The target was thymidine kinase from Clostridium.

Target sequence: MVKSNSNLDFGKTKKVIDLANELLKSSKGDIIYISNSLEPKEYLKDAIKFLDLSEIEIINSSILKAIIEQLVIENKAVEIILIDNISNIIGEDEISDFLKEVDVLSSKNSVKILFGLDRENKDYVDSLDIEKID

Starting minibinder: MSEKEEKKRKNAAFAVALAIAFRYVDDLIEEEAEESGLSEDEILQKKFELAFRIVRKFYEKYGDVFDDPEEVYELMKEKAEELARQ

This is the structural model for those sequences.
Amino acid sequence: MVKSNSNLDFGKTKKVIDLANELLKSSKGDIIYISNSLEPKEYLKDAIKFLDLSEIEIINSSILKAIIEQLVIENKAVEIILIDNISNIIGEDEISDFLKEVDVLSSKNSVKILFGLDRENKDYVDSLDIEKID
Amino acid sequence: MSEKEEKKRKNAAFAVALAIAFRYVDDLIEEEAEESGLSEDEILQKKFELAFRIVRKFYEKYGDVFDDPEEVYELMKEKAEELARQ
């Protein structure tokens, strides 16, 4: 089944891909797209930097935060980081803590950090105190 | 020590380990990246894969109970090159 199964299913990943390509039109710095599969890469415009986490075995919220910290250290020109389907990268119970910590990183480094969330988690998503993207 | 304080220390220790691993990875790859013709994406990807391999080996050999960033810093500084060659 291909419908918008969160696991994202073409619908949600497609939205994150489309957003990344759209943001590229107006960005002044680099856009980095983080995914735990290679499939999105062929649909992204070439100027978008891509990081595939599929070879990294276990990622929890602490590890994903450290990855973002290192991305900012390694690329001072980064403006936007998109994370495709975060529920497939870290556990659902870790997302709230992760978002709070990343909000600090985002503010400190002037980097916008955007997430694809599984729509099956609507009640959970609505409980988060974050800026949400249609 | 509380659960929150312990988690905070472990997170800091892991971040230190990753940062030290990246310093070694930067040195290793910088010299060869231009000669290899890799794109910026491929370089970034290779850096992360190698750095994580180093950190994983570190915790496999020296335990996942490290919660002291200073101990991790000192031991990673000593061992990172060896771990990178594995």

All structures and outcomes here were computed, and none was measured in an assay.

## Round 1: positions 47 and 56

Following the binder swaps K to Q at position 47 and R to L at position 56, the complex was predicted to be less stable. Q47 lost the lysine's salt bridge to target E74, while L56 only grazed target E57, as arginine had. Binder D41 also lost its hydrogen bond to the backbone of target F50, so two polar interactions went with no apparent compensation. The starting design stayed the reference, the running best on which each round was built.

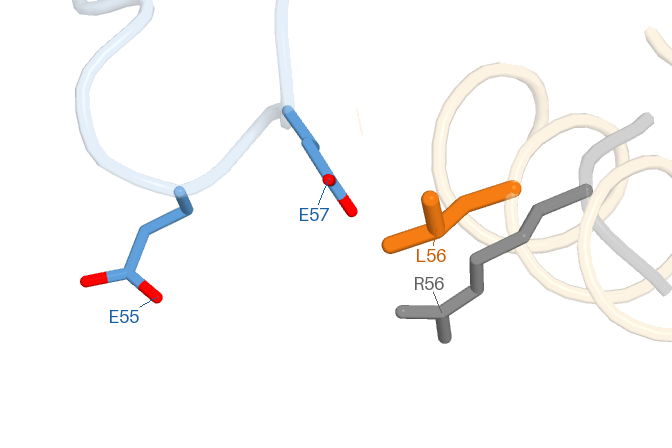
R to L at position 56 beside target E55 and E57, with the old side chain gray, the new one orange and target residues blue. Throughout, dashed lines are the polar contacts of just the one model drawn; the description keeps to bonds found in a majority of the models.

## Round 2: positions 19, 41 and 44

Swapping A to L at position 19, D to T at position 41 and L to V at position 44 was strongly unfavorable for predicted binding. L19 reached target A66, but T41 gave up both a salt bridge to target K41 and the F50 backbone bond. The shorter V44 scarcely reached target L71. These losses along the binder's second helix probably outweighed the gain.

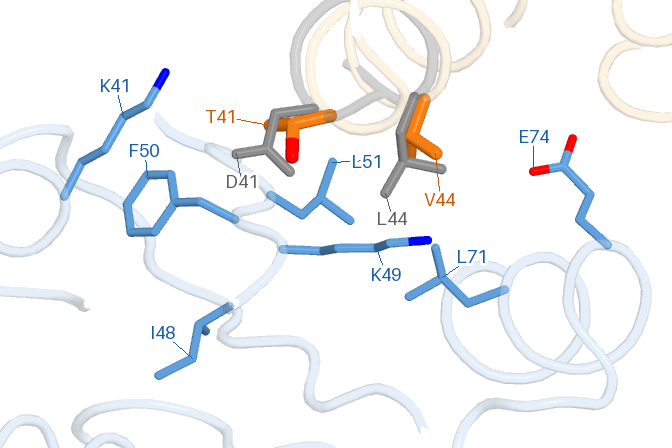
D to T at position 41 and L to V at position 44, with target K41, F50 and L71.

## Round 3: positions 19, 47 and 48

The combination of A to D at position 19, K to L at position 47 and F to L at position 48 was likely a setback. D19 put a negative charge near target E69, and L47 traded the salt bridge to target E74 for contact with Q70. L48 kept target L51 and I67 and gained I56, but lost Q70 and L71. Both charge and packing may have contributed.

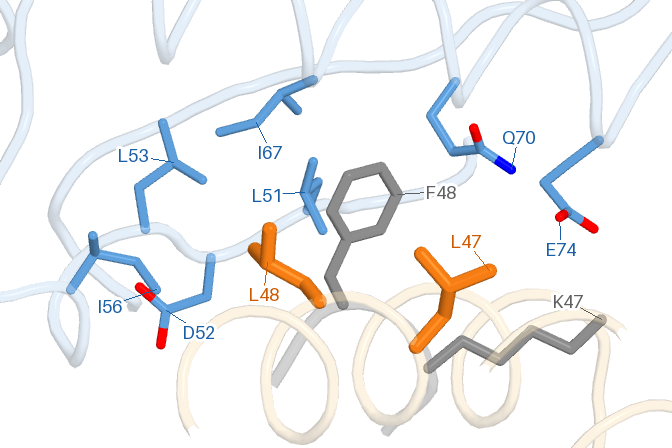
F to L at position 48 and K to L at position 47, with target L51, I67, Q70 and E74.

## Round 4: positions 41 and 45

It seemed that D to A at position 41 with Q to L at position 45 left predicted affinity far lower. The binder could no longer be placed reliably on the target. The old residues had hydrogen-bonded to the backbone of target strand residues F50 and D52. Alanine and leucine side chains cannot do that, which suggested that these bonds helped anchor the helix.

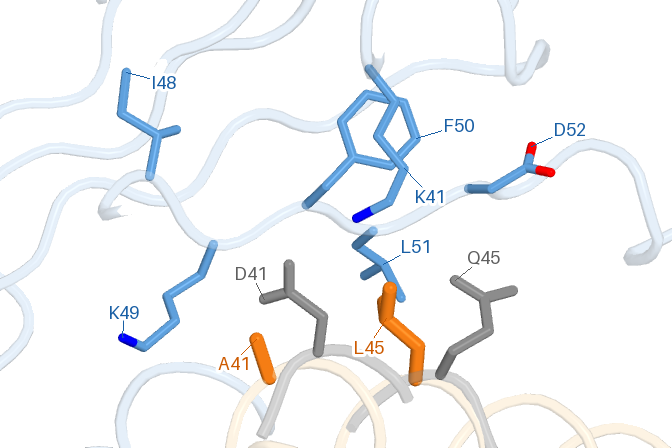
D to A at position 41 and Q to L at position 45, overlaid on the reference pose near target K41, F50 and D52.

## Round 5: positions 26 and 56

After D to E at position 26 and R to L at position 56, the modelled complex was less stable. E26 kept a negative charge close to target E74, and L56 found no lasting partner. The contacts changed too little to explain the decline.

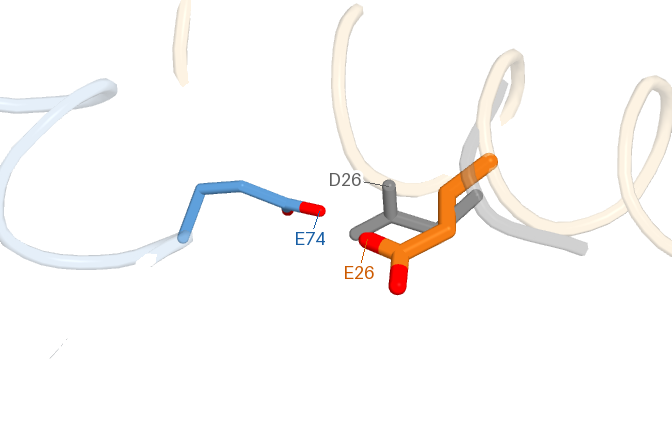
D to E at position 26 beside target E74.

## Round 6: positions 11 and 18

Changing N to H at position 11 and L to N at position 18 was computed to be unfavorable for binding. H11 rested against target S62 and K65 but lacked the hydrogen bond to S62. Polar N18 largely withdrew from target A66 and Q70, a surface that probably suited leucine better. Binder D41's bond to target F50 also disappeared.

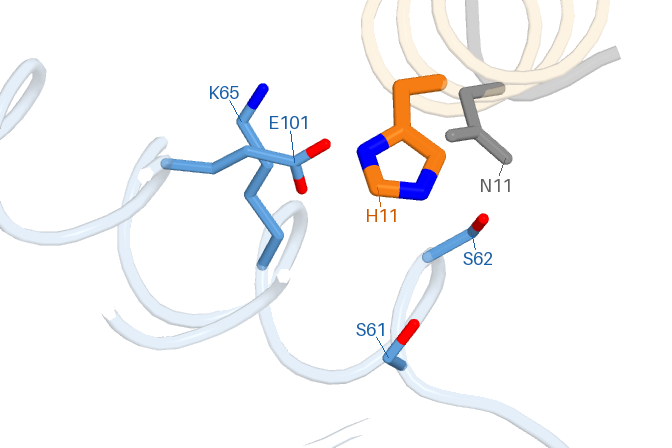
N to H at position 11, with target S61, S62, K65 and E101.

## Round 7: positions 36, 41 and 56

Together, S to K at position 36, D to S at position 41 and R to F at position 56 were likely an improvement. Position 36 stayed off the interface. S41 lost the salt bridge to target K41 yet kept the F50 backbone bond, and F56 settled against target I56, a natural partner for a nonpolar ring. Binder L44 also gained target L51. The added packing plausibly helped, though no swap was tested alone. All three entered the new reference.

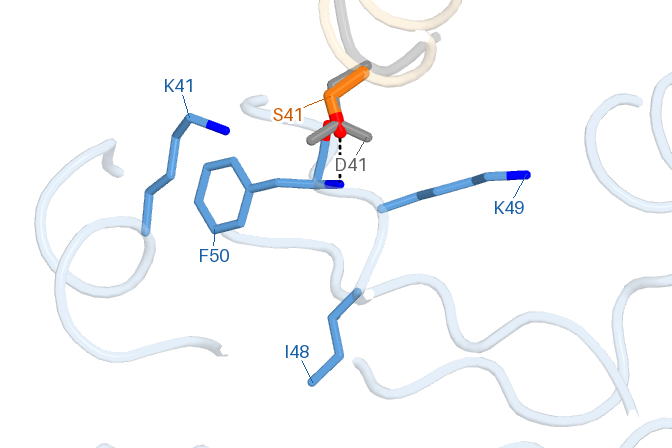
D to S at position 41, with target K41, I48, K49 and F50.

## Round 8: positions 41 and 45

Apparently, S to N at position 41 and Q to N at position 45 left expected affinity about where it was. N41 kept the bond to target F50, while N45 bonded to the backbone of both F50 and D52 and leaned on L51. Binder F14 and L44 lost target A66 and L71, respectively, perhaps cancelling the gain. The reference was unchanged.

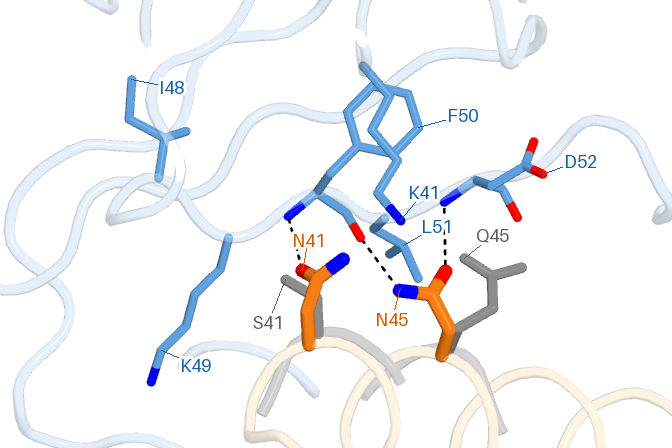
Q to N at position 45 and S to N at position 41, with target F50, L51 and D52.

## Round 9: positions 7 and 47

Following K to M at position 7 and K to R at position 47, the predicted complex was less stable. R47 preserved the salt bridge to target E74, but uncharged M7 could not keep the one to target E94. That loss, along with binder E49 now lying near the similarly charged target E55, may have been responsible.

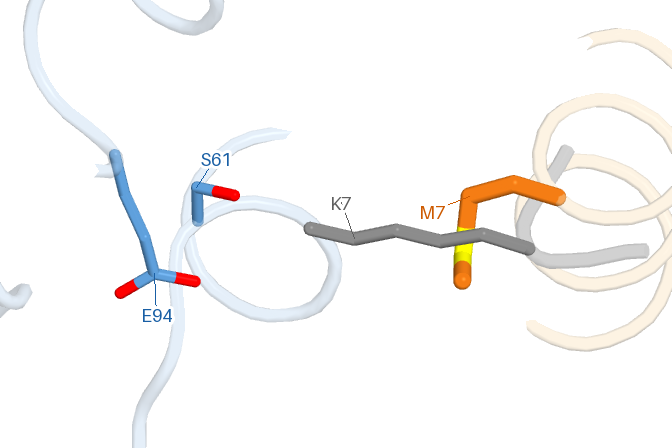
K to M at position 7, with target S61 and E94.

## Round 10: positions 22 and 40

Swapping F to L at position 22 and E to H at position 40 was unfavorable for modelled binding. L22 still met target Q70 and E74, though leucine offers less surface than a ring. H40 stayed against target K49 without the salt bridge, and binder F48 lost target Q70. Either swap could have carried the cost.

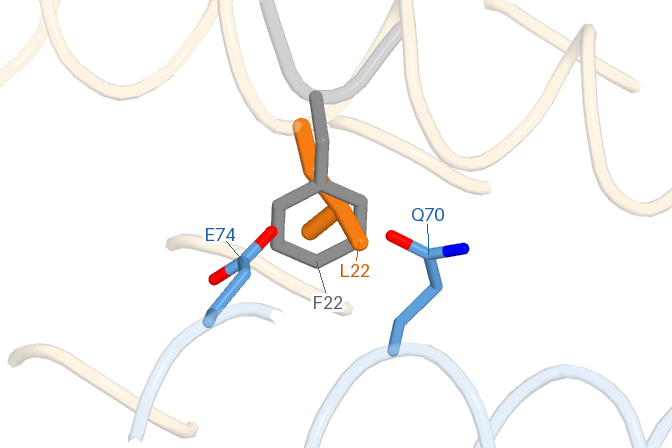
F to L at position 22, with target Q70 and E74.

## Round 11: positions 11 and 45

Pairing N to D at position 11 with Q to N at position 45 was likely a step forward. D11 kept the hydrogen bond to target S62 despite sitting near the negative E101. Where glutamine had bonded only to target D52, the shorter N45 also engaged the F50 backbone and lay against L51. Unlike in round 8, no packing was lost elsewhere, which may explain the difference. Both swaps joined the reference.

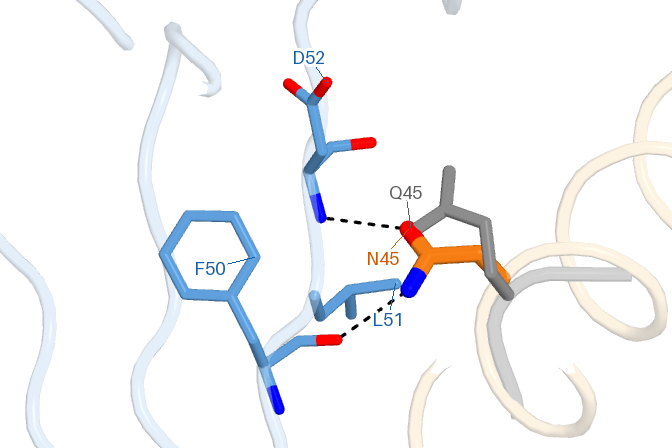
Q to N at position 45, with target F50, L51 and D52.

## Round 12: positions 14, 18 and 44

It appeared that F to N at position 14, L to V at position 18 and L to A at position 44 left computed affinity much lower. N14 and V18 still touched the target helix, but A44 lost target L51 and L71. The binder shifted, breaking its E40 salt bridge to target K49 and the bonds from its S41 and N45 to target F50. Bulky nonpolar side chains had probably held those polar groups in register.

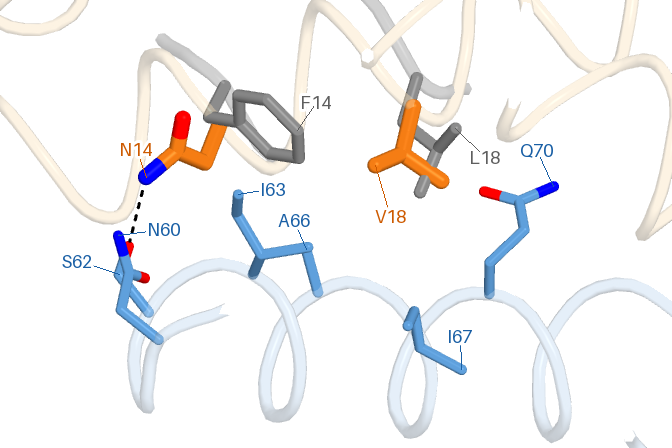
F to N at position 14 and L to V at position 18, with target S62, I63, A66 and Q70.

## Round 13: positions 10 and 41

With K to A at position 10 and S to N at position 41, the complex was predicted to be about equally stable. Position 10 had no persistent target contact either way. N41 made the same bond to target F50 as serine, although binder L44 lost target L71. The reference stood.

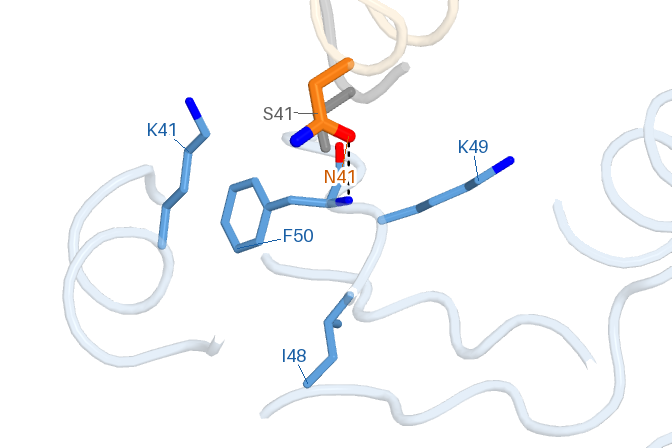
S to N at position 41, with target K41, I48, K49 and F50.

## Round 14: positions 41 and 49

Changing S to N at position 41 and E to V at position 49 was roughly neutral for predicted binding. N41 added packing against target F50 to the backbone bond, and V49 newly touched target E55. Binder L44 again lost target L71, possibly offsetting this. The variant was not carried forward.

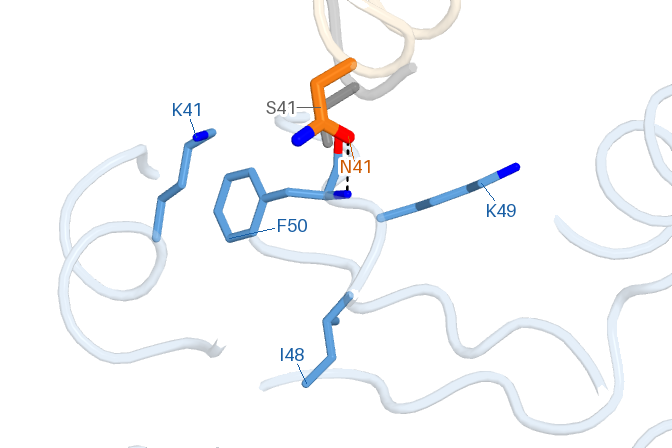
S to N at position 41 beside target K41, K49 and F50.

## Round 15: positions 26 and 41

Combining D to K at position 26 with S to E at position 41 was likely a setback. K26 removed the like-charge pairing with target E74 but formed no salt bridge. E41 kept the bond to target F50 and paired with target K41. Both changes looked helpful on paper, so the contacts did not account for the result.

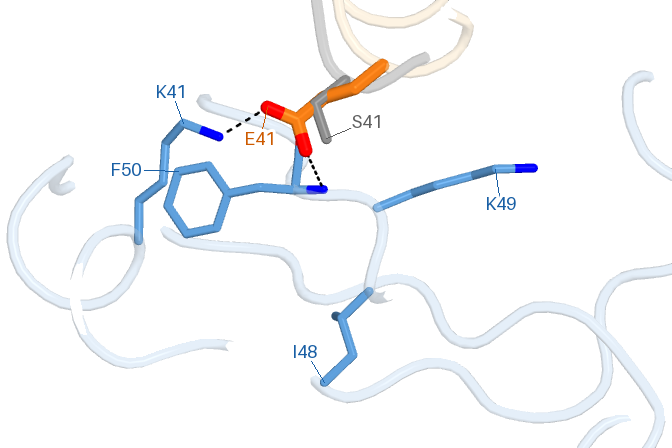
S to E at position 41, with target K41, I48, K49 and F50.

## Round 16: positions 41 and 52

It seemed that S to N at position 41 and F to L at position 52 left predicted affinity higher. N41 kept the backbone bond to target F50, and L52 met the same target I56, I63 and I67 as the ring had. Binder F14 exchanged target A66 for I59, N60 and S62, perhaps because leucine left it more room. N41 had appeared only in neutral variants before, which pointed toward L52 without isolating it. Both went into the reference.

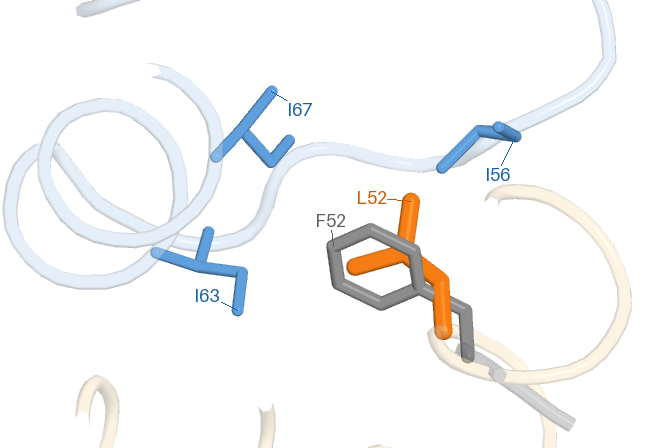
F to L at position 52, with target I56, I63 and I67.

## Round 17: positions 14 and 59

Following F to H at position 14 and Y to N at position 59, the modelled complex was about as stable as the reference. H14 kept target S62 and I63, but both swapped positions lost target I59. Binder K7 traded a salt bridge to target E101 for hydrogen bonds to S61 and S62, which may have compensated. Neither swap was kept.

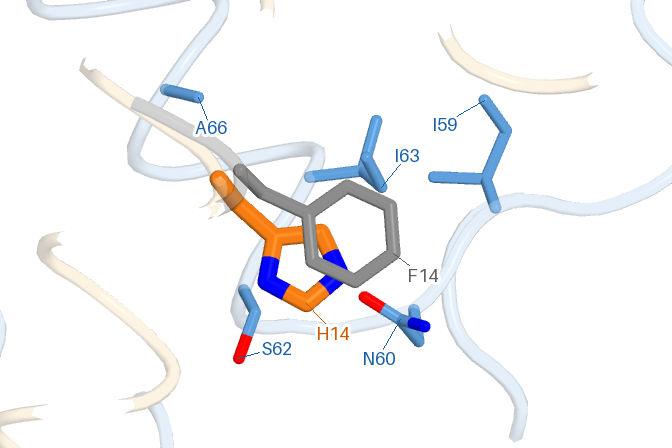
F to H at position 14, with target I59, N60, S62 and I63.

## Round 18: positions 11 and 56

Swapping D to T at position 11 and F to V at position 56 was predicted to be highly unfavorable for binding. T11 still bonded to target S62 but lacked the salt bridge that D11 had by then formed with target K65. F56 had covered target I56, E57, I59 and I63, whereas the small V56 reached only I58. Binder F14 lost target I59 and N60 too. Lost coverage and lost charge pairing were both plausible causes.

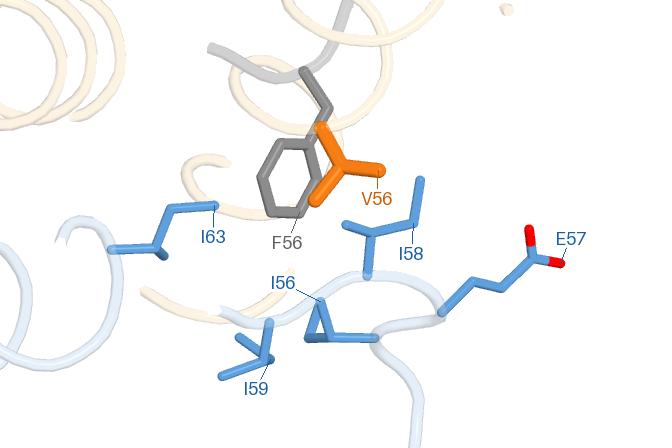
F to V at position 56, with target I56, E57, I58, I59 and I63.

## Round 19: positions 19 and 55

The pair A to M at position 19 and V to F at position 55 was likely a wash. M19, like alanine, only brushed target Q70. F55 made fuller contact with target I63, but binder F56 lost target I63 and E57, so the rings may have competed for one surface. The reference did not change.

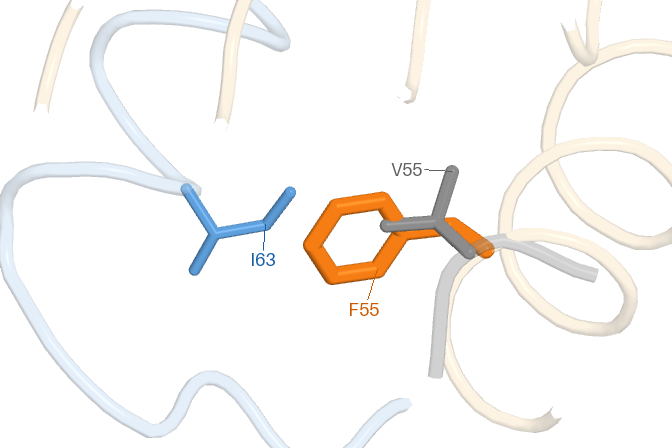
V to F at position 55 beside target I63.

## The final design and what the target wanted

The best design was the one from round 16, predicted to bind far better than the start, with a confidently modelled interface. It carried the new binder residues D11, K36, N41, N45, L52 and F56.

Final sequence: MSEKEEKKRKDAAFAVALAIAFRYVDDLIEEEAEEKGLSENEILNKKFELALRIVFKFYEKYGDVFDDPEEVYELMKEKAEELARQ

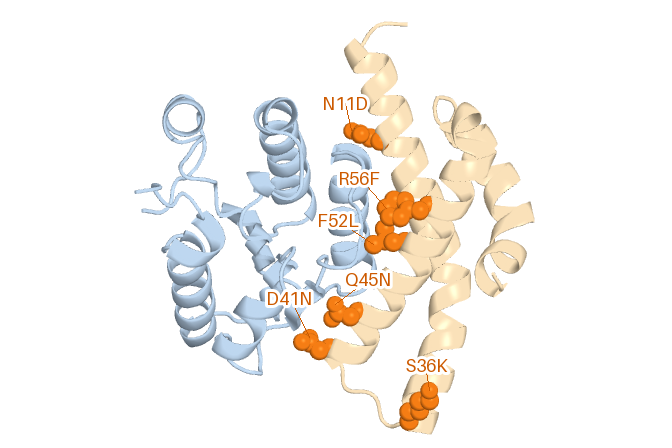
The whole final complex, with the target pale blue, the binder pale orange and side chains that differ from the start as orange spheres.

The predictions favored a broad nonpolar face. Binder L44, F48, L52 and F56 covered target L51, I56, I59, I63, I67 and L71, while binder F14, L18 and F22 followed the target helix from S62 to E74. Fit seemed to matter more than bulk, since leucine served at position 52 and a variant with an extra ring at 55 gained nothing.

Beside that face, they favored short polar side chains bonding to the backbone of target F50 and D52: serine or asparagine at binder position 41, and asparagine at 45. Around the rim, the best design paired binder K7, D11 and E40 with target E101, K65 and K49, respectively, and it retained lysine at 47.

The things to avoid, all inferred from combined swaps, were removing the hydrogen-bonding groups at binder positions 41 and 45 together, shrinking the nonpolar side chains at 18, 44 or 56, neutralizing the rim charges, and placing an acid near target E69.